Client: A tryptophan sits on a helix in the site I care about on the sulfurtransferase TusA. The target sequence is: MSSVASEITVTVTIDARGQSCPGPLVSLARALKDARPGDVLELLATDPGSRSDVPAWARLTGNELIEATERDGEFRYLVRKA

My starting nanobody, numbered sequentially along the chain, is: QVQLQESGGGLVQAGGSLRLSCTTSGRLLSNAIMSWFRQAPGEEREFVGAILRSSGKTDYADSVKGRFTISRDNAKNTFYLQMNSLKTEDTAVYYCAALQLDVDDDDGLTKYWGQGTQVTVSS

Consultant: Every structure and binding effect here comes from computation, not measurement. That tryptophan is target Trp57, and the binder's Ile33 and Leu101 rest against it. Around this hydrophobic contact, binder Glu44, Asp59, Asp104 and Lys111 form salt bridges with target Arg51, Arg59, Lys33 and Asp53, respectively. Each mutant is compared with the template, meaning the best design so far.

Client: Are D104Q and K111H together predicted to be tolerated without loss of affinity?

Consultant: No, predicted affinity is lost. These CDR3 residues pair with target Lys33 and Asp53, and neither glutamine nor a mostly neutral histidine supplies the matching charge. That may explain the drop, but the mutant has no reliable pose to inspect.

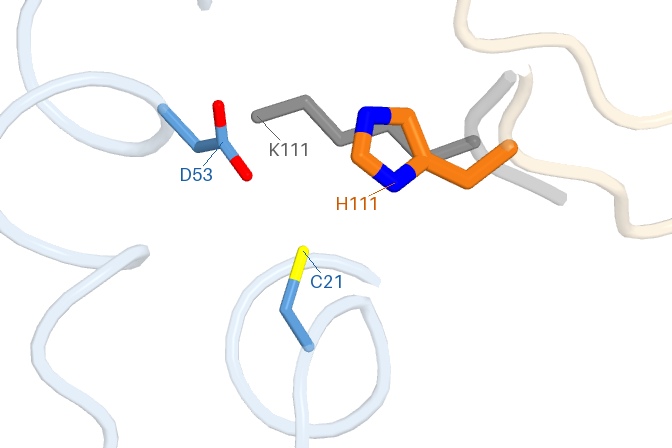
K111H overlaid on the template's pose near target Cys21 and Asp53, with the old side chain gray, the new one orange and target residues blue. Each close-up shows one of several predicted models, with close polar atoms joined by dashes; the text follows the consensus of the predictions, so the two can differ.

Client: Is it true that L101I with L109A would leave predicted binding unaffected?

Consultant: No, it would rise sharply, and this mutant becomes the template. In CDR3, Ile101 keeps target Val26 and Trp57 and trades Ala29 for Leu25, while Ala109 keeps target Val26 and adds Pro22. Binder Leu99 now meets target Pro22 and Leu25, and the binder's Val103 backbone hydrogen-bonds to target Arg30. The reshaped loop may sit more snugly, though neither mutation can take the credit alone.

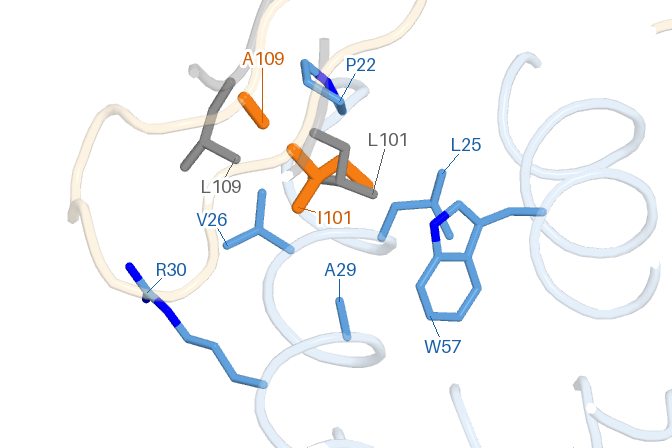
L101I and L109A among target Pro22, Leu25, Val26, Ala29, Arg30 and Trp57.

Client: Which direction does the computed affinity move with V103E?

Consultant: Downward. Val103 in CDR3 lies against target Ala29, Arg30 and Lys33. Glutamate keeps the backbone hydrogen bond but packs only against Ala29, and forms no salt bridge despite the positive neighbors. This spot seems to favor a nonpolar group against their long side chains.

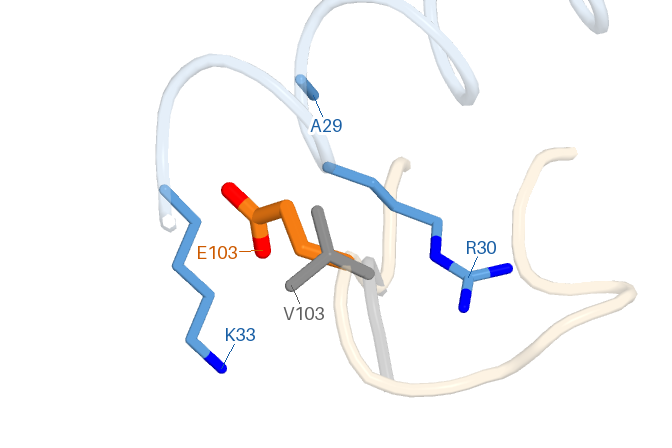
V103E beside target Ala29, Arg30 and Lys33.

Client: Compare the D59N, I101W mutant with the template: which is predicted to bind more tightly?

Consultant: The template, by far. Asparagine removes the CDR2 charge that pairs with target Arg59, and tryptophan may be too large for Ile101's place against target Leu25, Val26 and Trp57. The mutant cannot be placed with confidence, so both reasons are inferences.

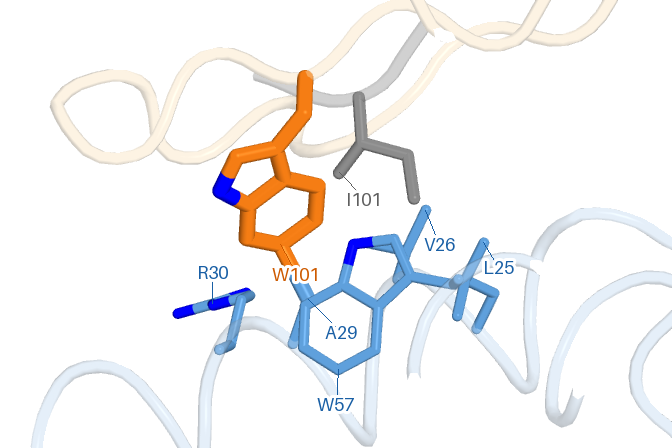
I101W among target Leu25, Val26, Ala29, Arg30 and Trp57.

Client: Is predicted binding gained or reduced with D106L?

Consultant: Neither; it is about the same, so the template stays. Asp106 in CDR3 only grazes target Arg30, whereas leucine packs against it. However, the backbones of binder Val103 and Asp105 lose their hydrogen bonds to that arginine, and binder Ala109 leaves target Pro22. The gain and losses may cancel.

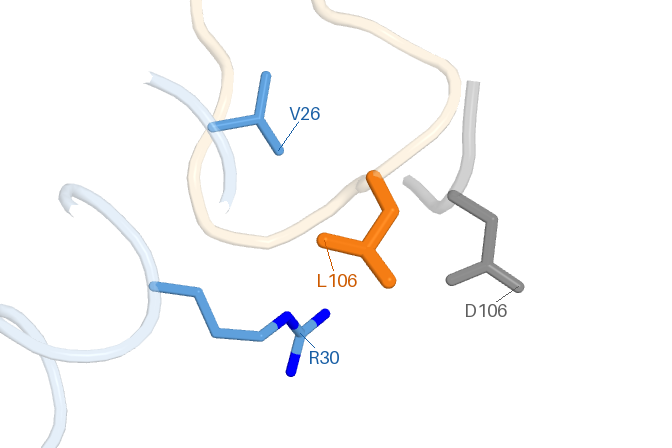
D106L near target Val26 and Arg30.

Client: Is the pair A50W and A109F expected to be tolerated?

Consultant: No, much of the predicted affinity is lost, and no dependable pose emerges. Ala50 in CDR2 just brushes target Leu60, while Ala109 in CDR3 fits against target Pro22 and Val26. Aromatic rings could overcrowd either place.

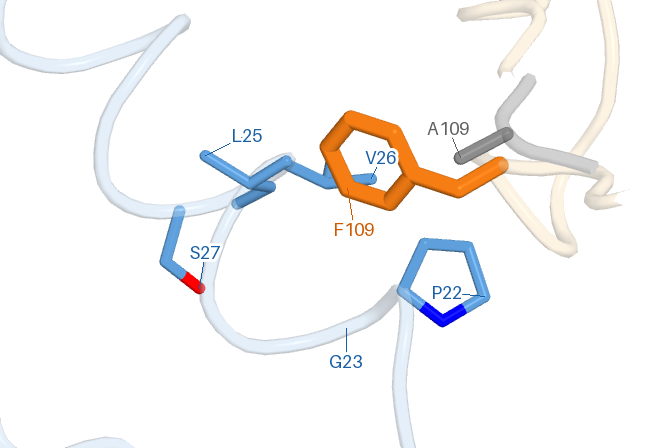
A109F overlaid on the template's pose near target Pro22, Leu25 and Val26.

Client: Would A50M with T110V leave modelled binding unaffected?

Consultant: No, it would drop steeply. Binder Ala50 and Thr110 only skim target Leu60 and Pro22, respectively, and the mutant's placement is uncertain, so the contacts do not explain this. A longer side chain in CDR2 or a missing hydroxyl in CDR3 might disturb the nanobody's own shape.

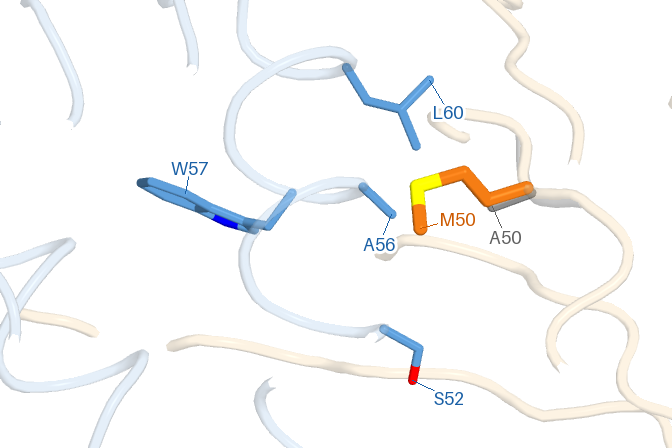
A50M overlaid on the template's pose near target Ser52, Ala56, Trp57 and Leu60.

Client: Which way does predicted affinity move with D59V and L99K?

Consultant: Far downward. Valine cannot keep binder Asp59's salt bridge to target Arg59, and lysine puts a charge where CDR3's Leu99 meets the target's nonpolar Pro22 and Leu25. Either could be costly, and there is no trustworthy pose to show the new contacts.

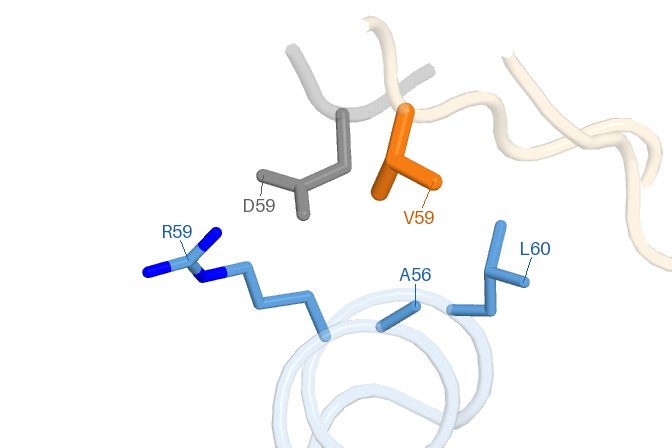
D59V beside target Ala56, Arg59 and Leu60.

Client: Between the I33W mutant and the template, which is expected to bind more tightly?

Consultant: The template, by a wide margin. Ile33 in CDR1 contacts target Trp57 and Leu60, and tryptophan keeps both while reaching Leu25 and Asp53. Yet the binder's framework Phe37 loses target Ser52, and its Ala109 loses target Pro22. The large ring probably props the surfaces apart, so more local contact need not mean a better fit.

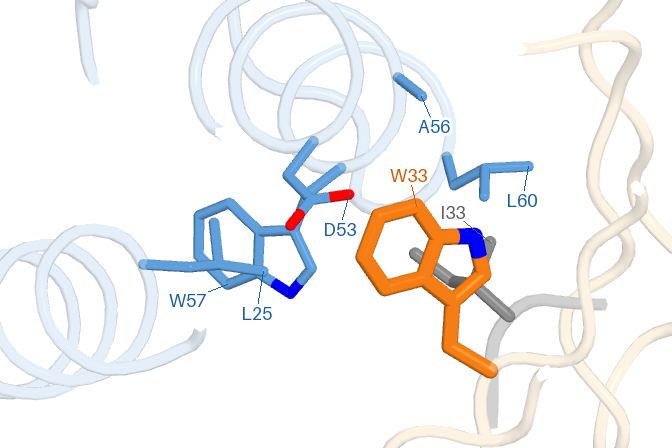
I33W among target Leu25, Asp53, Ala56, Trp57 and Leu60.

Client: Is computed binding gained or reduced with D104Q alone?

Consultant: Reduced. This CDR3 residue's salt bridge to target Lys33 gives way to a glancing contact. Binder Leu99 also loses target Leu25, and binder Val103 loses its backbone bond to target Arg30, which suggests that the charge pair helps hold the loop in place.

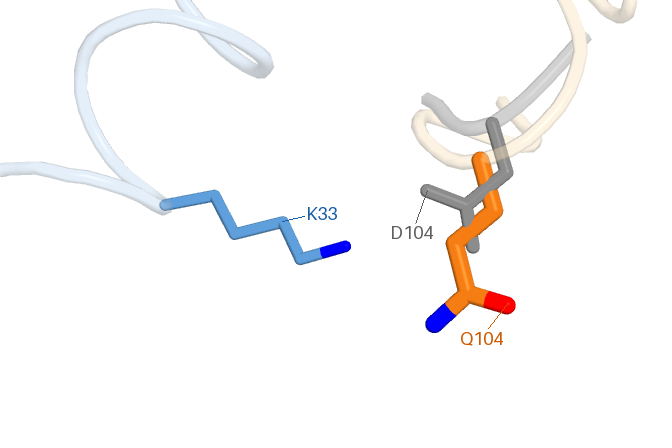
D104Q beside target Lys33.

Client: Is G108W tolerated without loss of predicted affinity?

Consultant: Yes, and predicted affinity even improves, so G108W joins L101I and L109A in the template. Gly108 in CDR3 has no steady target contact, and tryptophan only brushes target Val26. Meanwhile, target Arg30 gains a salt bridge with binder Asp107 and loses its bond to the backbone of binder Asp105. The benefit may therefore be indirect, through a shift in the loop.

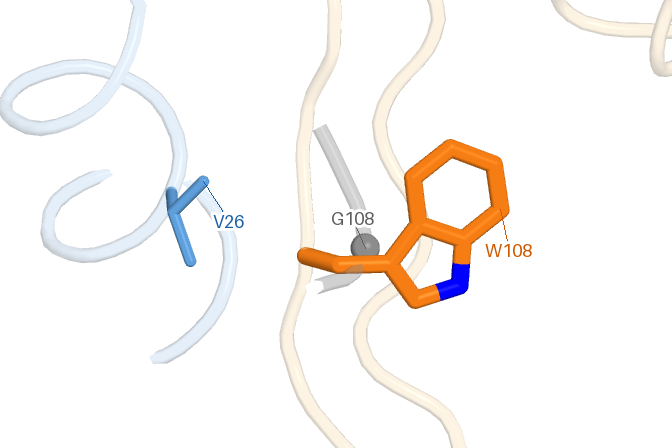
G108W near target Val26.

Client: Is it true that V103L with K111R would leave computed binding unaffected?

Consultant: No, it would drop. In CDR3, Leu103 still lies on target Ala29, Arg30 and Lys33, Arg111 still pairs with target Asp53, and Ile101 adds target Ala29. But target Lys33 loses both its hydrogen bond to the binder's backbone at 103 and its salt bridge to binder Asp104. Those losses may be the cause, though I cannot assign them to either mutation.

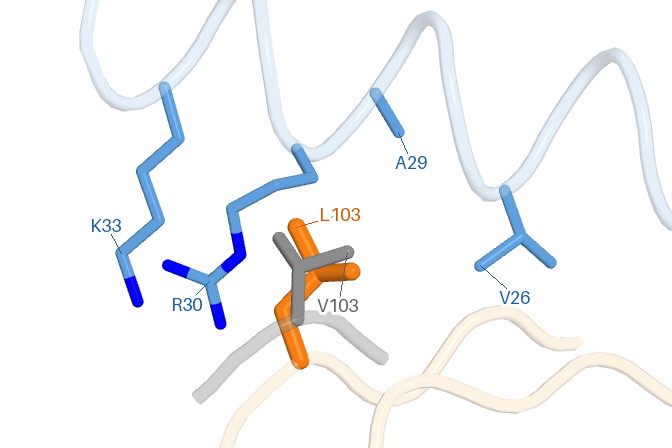
V103L among target Val26, Ala29, Arg30 and Lys33.

Client: Where does modelled affinity go with L52Y and V103I?

Consultant: Steeply downward. Leu52 in CDR2 rests on target Leu60, and binder Val103 fits along the target helix carrying Ala29, Arg30 and Lys33. Both mutations add bulk, so crowding is plausible, but the mutant has no convincing pose to confirm it.

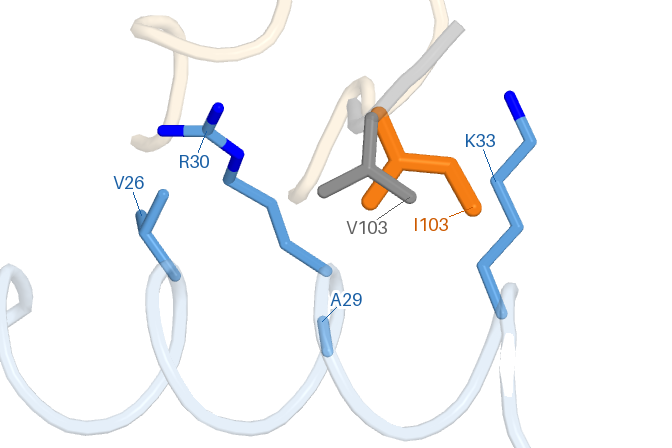
V103I among target Val26, Ala29, Arg30 and Lys33.

Client: Compare the A50F, L99F mutant with the template: which has the tighter predicted binding?

Consultant: The template, by a long way. Binder Ala50 sits at the edge of target Leu60, and binder Leu99 leans on target Pro22. Rigid rings may not fit, although the new contacts are uncertain. Each mutant enlarging Ala50 fares badly, but each carries a second mutation too.

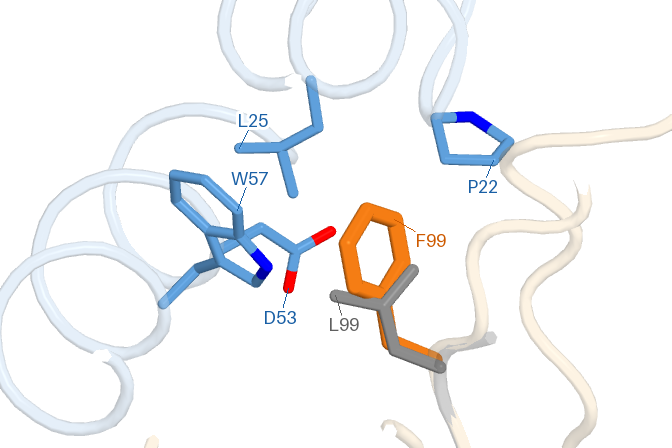
L99F overlaid on the template's pose near target Pro22, Leu25, Asp53 and Trp57.

Client: Is expected binding gained or reduced with D59N and I101A?

Consultant: Greatly reduced, with no reliable pose. Asparagine again removes the charge facing target Arg59, while alanine could leave a gap where binder Ile101 meets target Leu25 and Trp57. Since D59N accompanies both the larger and the smaller replacement for Ile101, the size preference there remains an inference.

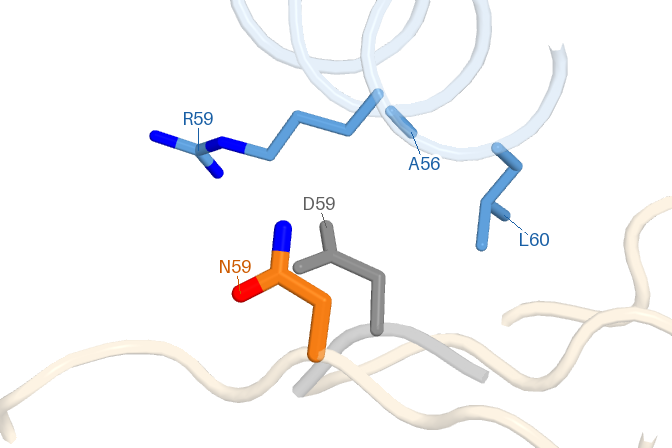
D59N beside target Ala56, Arg59 and Leu60.

Client: Are I51M and L52I predicted to be tolerated together?

Consultant: No, predicted affinity falls heavily. In CDR2, Met51 grazes target Leu60 as isoleucine does, and Ile52 packs against it as leucine does. The contacts leave this loss unexplained.

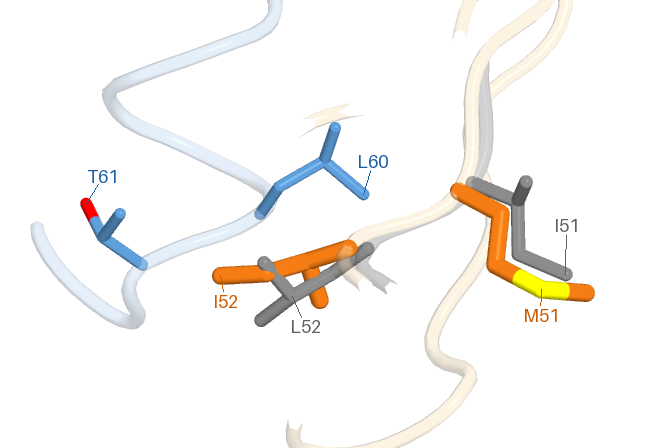
L52I and I51M near target Leu60 and Thr61.

Client: Which design ranks highest overall?

Consultant: The one carrying L101I, G108W and L109A. It is predicted to bind far better than the start, with moderate confidence in its modelled interface. Its sequence is: QVQLQESGGGLVQAGGSLRLSCTTSGRLLSNAIMSWFRQAPGEEREFVGAILRSSGKTDYADSVKGRFTISRDNAKNTFYLQMNSLKTEDTAVYYCAALQIDVDDDDWATKYWGQGTQVTVSS

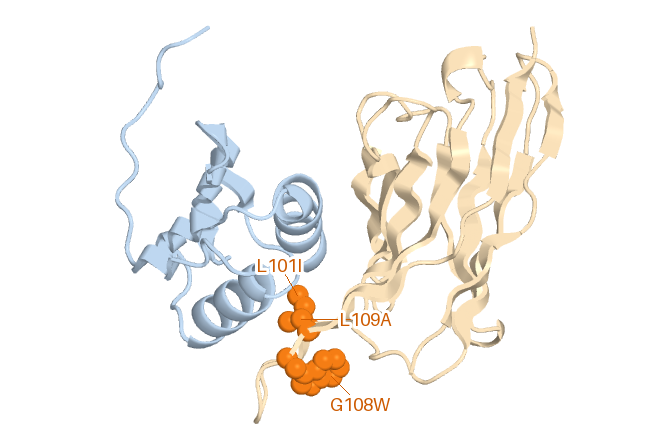
The whole final complex, with the target pale blue, the binder pale orange and the side chains that differ from the start as orange spheres.

Client: So what does this target want from a binder?

Consultant: The predictions favor moderately sized aliphatic side chains on its hydrophobic surface: binder Ile33 and Ile101 around target Trp57, Leu52 on target Leu60, Val103 along target Ala29, Arg30 and Lys33, and Leu99 with a small Ala109 at target Pro22. The framework's Phe37 and Phe47 cover target Ser52, and binder Lys57 hydrogen-bonds to the backbone of target Arg59, though no mutant tests those positions.

Around that core, they favor complementary charges: binder Asp59, Asp104, Asp107 and Lys111 opposite target Arg59, Lys33, Arg30 and Asp53. Of these, only Asp104 is tested alone. They also favor tryptophan at binder position 108, on the fringe of the interface.

They argue against neutralizing the salt bridges, putting charge at binder 103 or placing tryptophan at 33. Less certainly, because those mutations come in pairs, they also disfavor altering binder 50 to 52, putting charge at 99, or fitting aromatic rings into 99, 101 or 109.